Biochemist: The target is single-stranded DNA-binding protein from Flavobacteriia.

Target sequence: MSLRNKITLIGRTGKDVEIVQFENGKLAKVSLATSDYYTNALGEKVEETQWHNLVCNGKLADLMEKYVEKGKEIAVEGKVVYRNYDDKEGQKRYITEVRVDQLVLLGSK

Starting minibinder: GRRYRVRVYAVSRDGDLVRLPLPEELLRELRELYPEGRKETIVRYAFSLARQLKPSDGAFIFEFSEA

Predicted starting complex, target first:
């Protein structure tokens, strides 16, 4: 994995894993919430939550389908991908995804 | 003090989880660096271990729990 594009996220899934089936494989998609805590300029503690679009294929997709359900705490390592597409109205839409290379399941079995 | 269980599993070619024992030295390091459930330290260690053990297509599942 290249250090030029590397991201680590620890958080909880927001929905069940979505499986997209292709002729030659499948893609797992899941949303991940990460929470950061910091002290603002007024000295107040603030919680900031960010949502990330995770995608993976191959054996990681199978593992996510089998072991990851809504609310599961996980950690991932992967890369950030910026994509766009035209919607039904012809408007360009932008999406940022994290392509997962490694998965850690957190919590008790 | 409080004790934690750390288990590492490899995914076999058939998709089954196979538990791998952790070396005692690594367990000692985890206990010294993870005094109250700092998940970031364990996750950093888990990714480091996965890179050391990784075959090109392999995946590892790390389970961390309070004993």
């Amino acid at each position: 994995m290249s250090l030029r594009n590397k991201i680590t996220l620890i958080g909880r899934t927001g929905k069940d894993v979505e499986i997209v089936q292709f002729e030659n494989g499948k893609l797992a998609k899941v949303s991940l919430a990460t929470s950061d805590y910091y002290t603002n300029a007024l000295g107040e503690k603030v919680e900031e939550t960010q949502w990330h679009n995770l995608v993976c294929n191959g054996k990681l997709a199978d593992l996510m389908e089998k072991y990851v359900e809504k609310g599961k705490e996980i950690a991932v390592e992967g890369k950030v991908v910026y994509r766009n597409y035209d919607d039904k109205e012809g408007q360009k839409r932008y999406i940022t995804e994290v392509r997962v290379d490694q998965l850690v399941l957190l919590g008790s079995k | 003090g409080r004790r934690y269980r750390v288990r590492v599993y490899a995914v076999s070619r058939d998709g089954d989880l196979v538990r791998l024992p952790l070396p005692e030295e690594l367990l000692r390091e985890l206990r010294e660096l993870y005094p109250e459930g700092r998940k970031e330290t364990i996750v950093r260690y888990a990714f480091s271990l996965a890179r050391q053990l990784k075959p090109s297509d392999g995946a590892f599942i790390f389970e961390f729990s309070e004993a």

Structural biologist: All structures and binding outcomes here are computed rather than measured.

Biochemist: True or false: with Phe47Asp, the binder no longer binds as well as the starting design.

Structural biologist: True, it is predicted to bind less well. Phe47, on the binder's second helix, lies against the target's strands at Ala75, Val76, Glu77, Gln102 and Val104. With aspartate, no reliable bound structure emerges. A short, charged side chain probably suits this partly nonpolar patch poorly, especially beside Glu77. Phenylalanine stays.

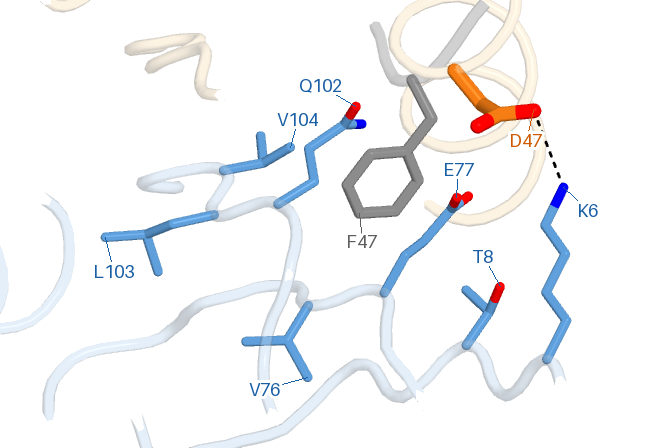
Phe47Asp near target Val76, Glu77, Gln102 and Val104, with the old side chain gray, the new one orange and target residues blue. The close-ups each come from a single predicted structure, whose polar contacts are dashed; some don't hold up in repeat predictions, and the text doesn't count them.

Biochemist: What happens to affinity when Leu17Met, Lys54Arg and Ser65Asp are introduced?

Structural biologist: Predicted affinity holds steady, so the baseline stands. On the binder's second strand, methionine rests against target Tyr67 as leucine does. Loop position 54 has no lasting target contact either way, and Asp65 only grazes target Gly107 and Ser108.

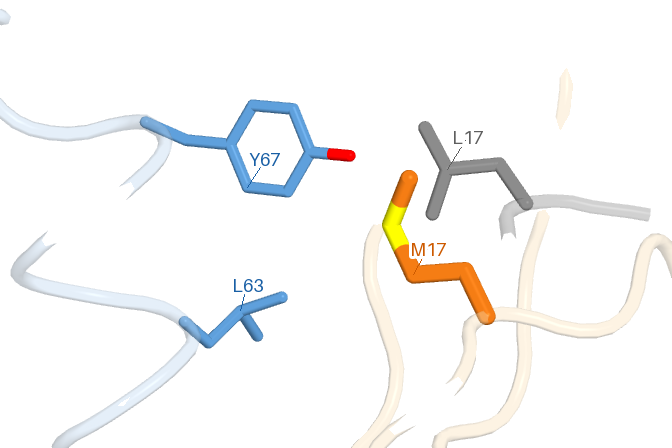
Leu17Met beside target Leu63 and Tyr67.

Biochemist: Predict the consequence of Lys39Glu for target engagement.

Structural biologist: Probably no change. Lys39, on the second helix, forms a salt bridge with target Glu73 but also sits near the like charge of target Arg12. Glutamate loses both interactions, and binder Glu40 leaves target Ile10. The losses may offset each other, or the bridge may be worth little. Lysine remains.

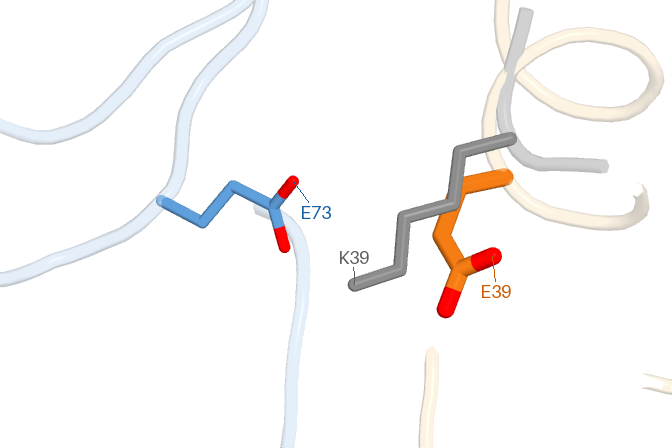
Lys39Glu with target Glu73.

Biochemist: Is the Ser65Val variant predicted to be the better binder?

Structural biologist: Yes, predicted better, and it becomes the baseline. Neither residue holds a steady target contact, so the contacts don't explain the gain. Valine favors β-structure and might stabilize the binder's third strand, where it sits.

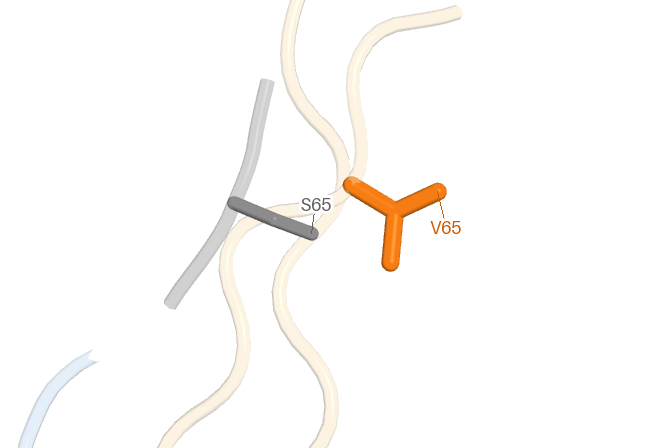
Ser65Val, with the old binder laid onto the new pose and no target residue close enough to draw.

Biochemist: Give me a call on Ile61Thr: keep, cut, or indifferent?

Structural biologist: Cut; predicted binding worsens. Ile61, on the third strand, nestles against target Tyr67 and Leu105, whereas the threonine variant cannot be placed with confidence. Threonine keeps the branching but is smaller and carries a hydroxyl, likely a poor match for these hydrophobic neighbors.

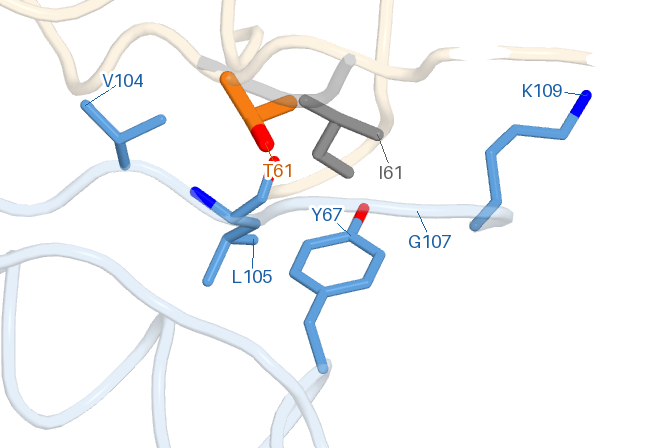
Ile61Thr laid onto the earlier design's pose, near target Tyr67, Val104 and Leu105.

Biochemist: Is a variant combining Arg13Glu, Ala59Gln and Ile61Thr a stronger binder?

Structural biologist: No, it is predicted to be weaker, and we drop it. In a binder loop, Glu13 replaces a like-charge encounter with target Lys59 by a backbone hydrogen bond. Binder Gln59 reaches target Leu60, and binder Asp16 pairs with target Lys66. But Thr61 trades hydrophobic packing for a hydrogen bond to the backbone of target Leu105. Since Ile61Thr also fares worse alone, it is the likeliest cause.

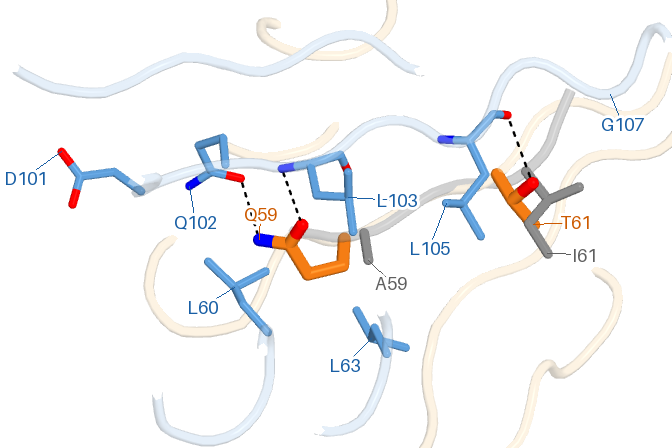
Ala59Gln and Ile61Thr with target Leu60, Leu63, Leu103 and Leu105.

Biochemist: True or false: with Ala50Leu, Ala59Gln and Phe64Ile, the binder no longer binds as well as the baseline.

Structural biologist: False; it is predicted to bind far better, and this is the new baseline. Both alanines merely brush the target, whereas Leu50, on the second helix, presses on target Gln102, and Gln59, on the third strand, on target Lys59 and Leu60. Phe64 has no steady contact in the outgoing baseline. Ile64 lies against target Val104 and Leu106 and makes backbone hydrogen bonds with Leu105 and Gly107, as paired strands do.

The pose also shifts: binder Asp14 and Asp16 engage target Lys66, binder Leu17 gains target Leu63, and binder Ile61 leaves target Tyr67. A closer overall fit probably helps, but no single substitution can take the credit.

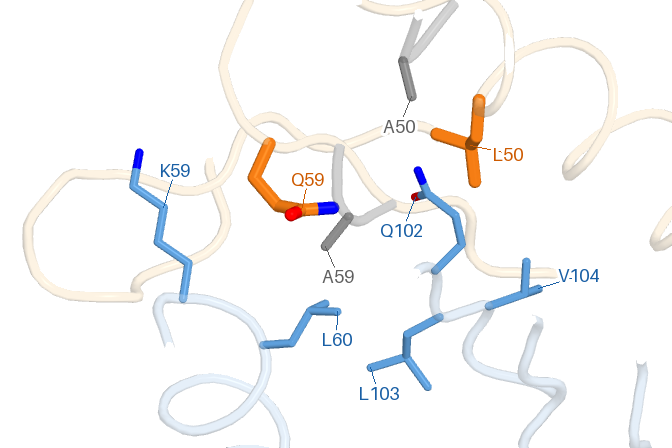
Ala59Gln and Ala50Leu near target Lys59, Leu60 and Gln102, with the old binder laid onto the new pose.

Biochemist: What happens to affinity with Gly15Trp?

Structural biologist: Predicted affinity falls sharply, so glycine stays. Gly15, on the second strand, skims the target's helix at Asp62, Leu63, Lys66 and Tyr67. Tryptophan packs against target Lys59 and Asp62, but binder Lys39, Arg51 and Gln59 all lose packing elsewhere. I infer that the bulky ring pries the interface out of position.

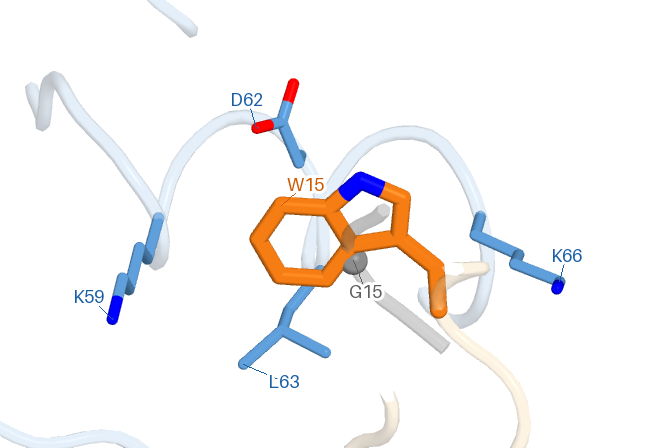
Gly15Trp with target Lys59, Asp62, Leu63 and Lys66.

Biochemist: Predict the consequence of Ile64Val.

Structural biologist: Probably much weaker engagement, so we retain isoleucine. Valine preserves the backbone hydrogen bonds and the contact with target Leu106 but no longer reaches Val104, and binder Arg51 loses its packing against target Glu77. That is a large effect for one carbon. With phenylalanine not settling here consistently either, the site seems to select for shape as well as hydrophobicity.

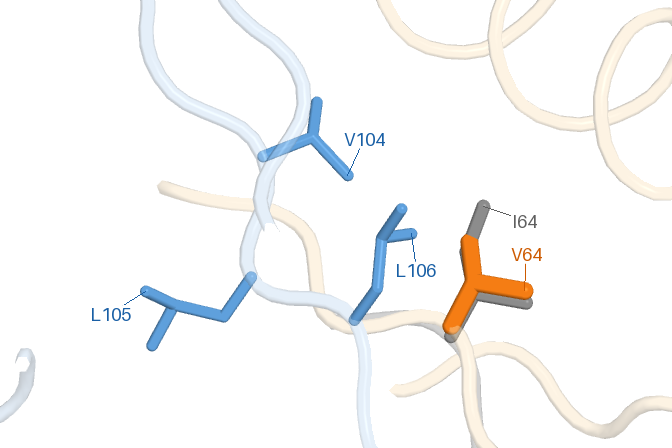
Ile64Val beside target Val104, Leu105 and Leu106.

Biochemist: Is the Asp16Asn variant predicted to be the better binder?

Structural biologist: No, predicted comparable, and the baseline is unchanged. On the second strand, Asp16's salt bridge with target Lys66 becomes a hydrogen bond. A neutral polar partner apparently serves that lysine about as well.

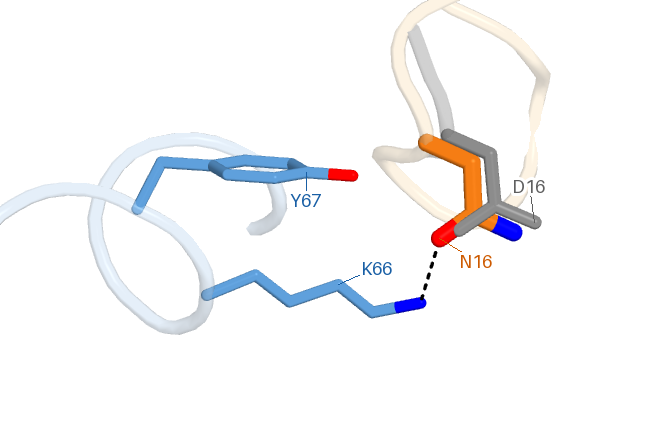
Asp16Asn with target Lys66 and Tyr67.

Biochemist: Your call on Arg13Glu with Asp14Gly: keep, cut, or indifferent?

Structural biologist: Keep; predicted binding improves, making this the baseline. Arg13 has no stable partner, while Glu13 forms a salt bridge with target Lys59. Gly14 retains the backbone hydrogen bond to target Lys66 and may let the loop turn more easily. The new charge pair is a plausible reason, though this step cannot separate the substitutions.

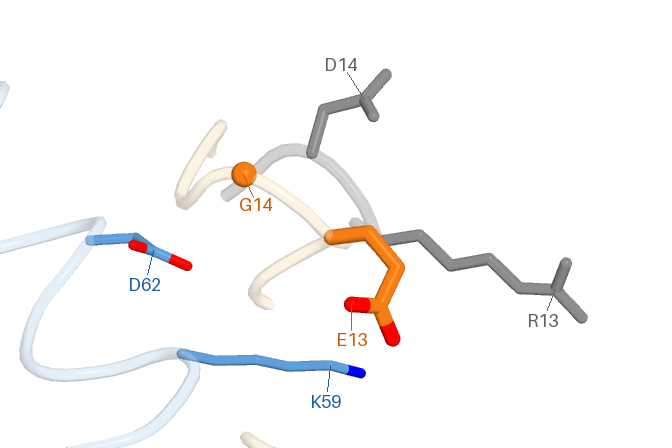
Asp14Gly and Arg13Glu near target Lys59 and Asp62.

Biochemist: Is the variant with Ile61Met, Glu63Asp and Val65Thr a stronger binder?

Structural biologist: No, it is predicted to be far weaker, and none of these third-strand substitutions carries forward. Ile61 contacts target Leu63, Leu103 and Leu105; methionine keeps only Leu105. The shorter Asp63 loses Glu63's packing on that same leucine, and Thr65 gives up a glancing contact with target Gly107. Binder Val11, Gly14 and Leu17 also lose contacts with the target's helix. Looser packing along the strand may unsettle the interface, but I can't single out one cause.

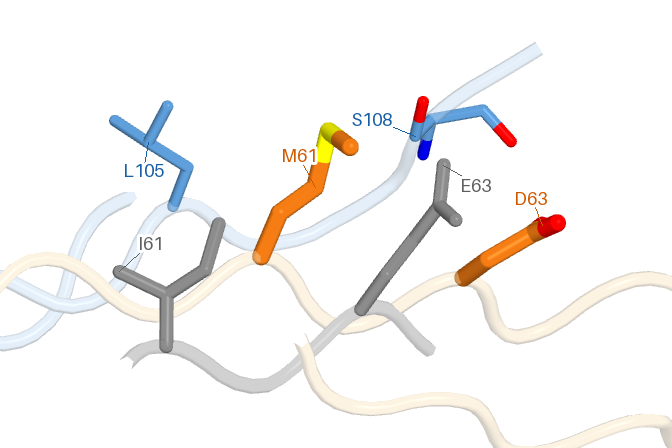
Ile61Met and Glu63Asp near target Leu105 and Ser108, with the old binder laid onto the new pose.

Biochemist: True or false: with Lys39Gln, the binder no longer binds as well as the baseline.

Structural biologist: False; it is predicted to bind just as well. Glutamine still leans on target Leu106 but lacks the salt bridge to Glu73. Together with Lys39Glu, this suggests the bridge is dispensable. Without a gain, the baseline keeps lysine.

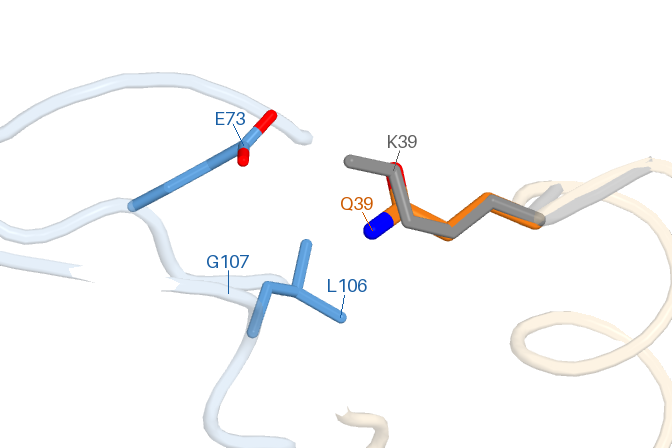
Lys39Gln with target Glu73, Leu106 and Gly107.

Biochemist: What happens to affinity when Ser12Glu, Glu29Arg and Lys39Gln go in together?

Structural biologist: Computed affinity holds steady, and so does the baseline. Position 12, on the binder's first strand, only skims target Lys59 as either residue, so the added charge gains no salt bridge. Position 29, on the first helix, has no steady target contact, and Gln39 behaves as before.

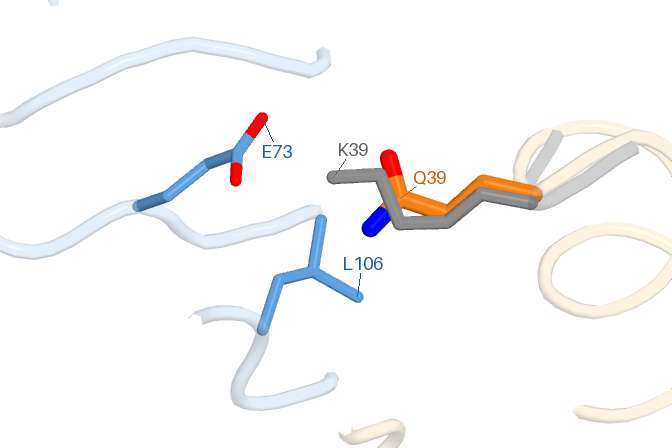
Lys39Gln beside target Glu73 and Leu106.

Biochemist: Predict the consequence of Glu40Ile with Phe47Asn.

Structural biologist: Probably much weaker engagement, so both are discarded. In the baseline, Glu40 on the second helix hardly meets target Ile10, while Phe47 spreads across the target's strands, now including Thr8 and Leu103. The variant yields no dependable pose. Given the aspartate result, I suspect the small polar residue at 47, although Ile40 may contribute.

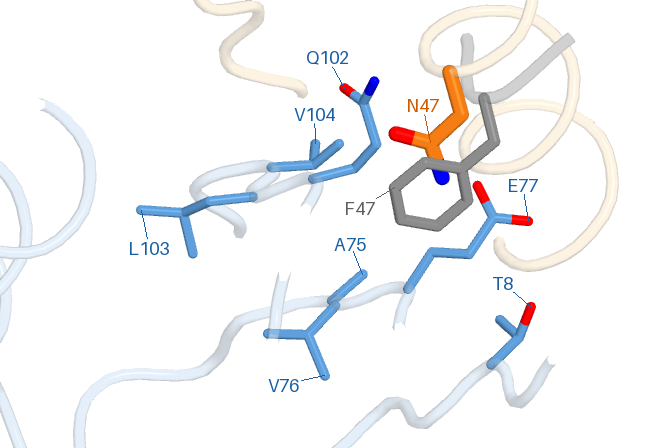
Phe47Asn among target Thr8, Ala75, Glu77, Gln102 and Val104.

Biochemist: Is the variant with Phe47Leu and Ala67Gln predicted to be the better binder?

Structural biologist: No, predicted comparable, so the baseline stands. Leucine keeps only target Glu77 and Val104, and binder Val43 loses target Ala75. Position 67, at the binder's end, has no steady contact either way. Set against aspartate and asparagine, this suggests position 47 needs hydrophobic bulk more than an aromatic ring.

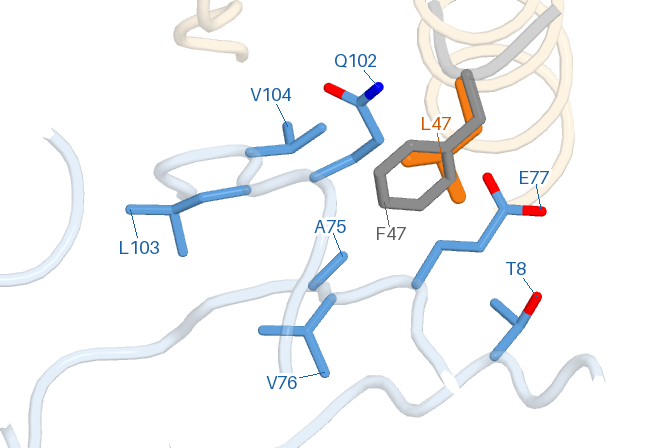
Phe47Leu among target Thr8, Ala75, Glu77, Gln102 and Val104.

Biochemist: Which design comes out best overall?

Structural biologist: The one carrying Arg13Glu, Asp14Gly, Ala50Leu, Ala59Gln, Phe64Ile and Ser65Val. It is predicted to bind far better than the start, with a confidently modelled interface.

Final sequence: GRRYRVRVYAVSEGGDLVRLPLPEELLRELRELYPEGRKETIVRYAFSLLRQLKPSDGQFIFEIVEA

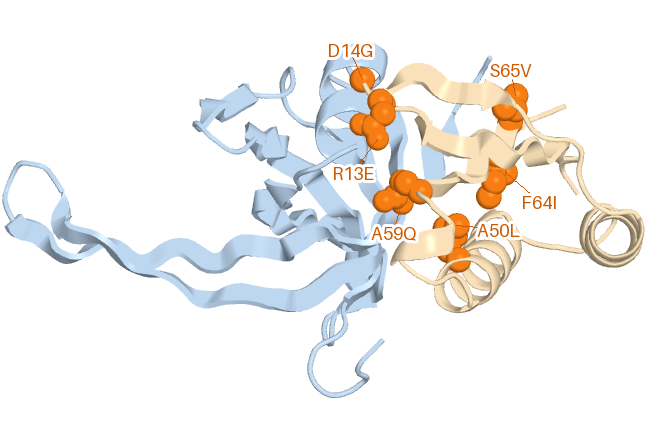
The whole final complex, with the target pale blue, the binder pale orange and side chains that differ from the start as orange spheres.

Biochemist: So what does this target want from a binder?

Structural biologist: The predictions favor a closely fitted hydrophobic center. The binder's third strand pairs with the target's backbone at Leu105 and Gly107, with Ile61 against target Leu63, Leu103 and Leu105, and Ile64 against Val104 and Leu106. Binder position 47 needs a sizable nonpolar side chain, phenylalanine or leucine, over the target's strands. Binder Leu50 and Gln59 extend the packing, though their separate contributions are unknown.

Along the target's helix, the predictions favor hydrophobic binder residues at 11 and 17, glycine at 15, and acidic or polar partners for target Lys59 and Lys66, supplied by binder Glu13 and Asp16 or Asn16. The charge at binder position 39 seems optional. They disfavor small polar residues at 47 and 61, shortening Ile64 to valine, and tryptophan's bulk at 15.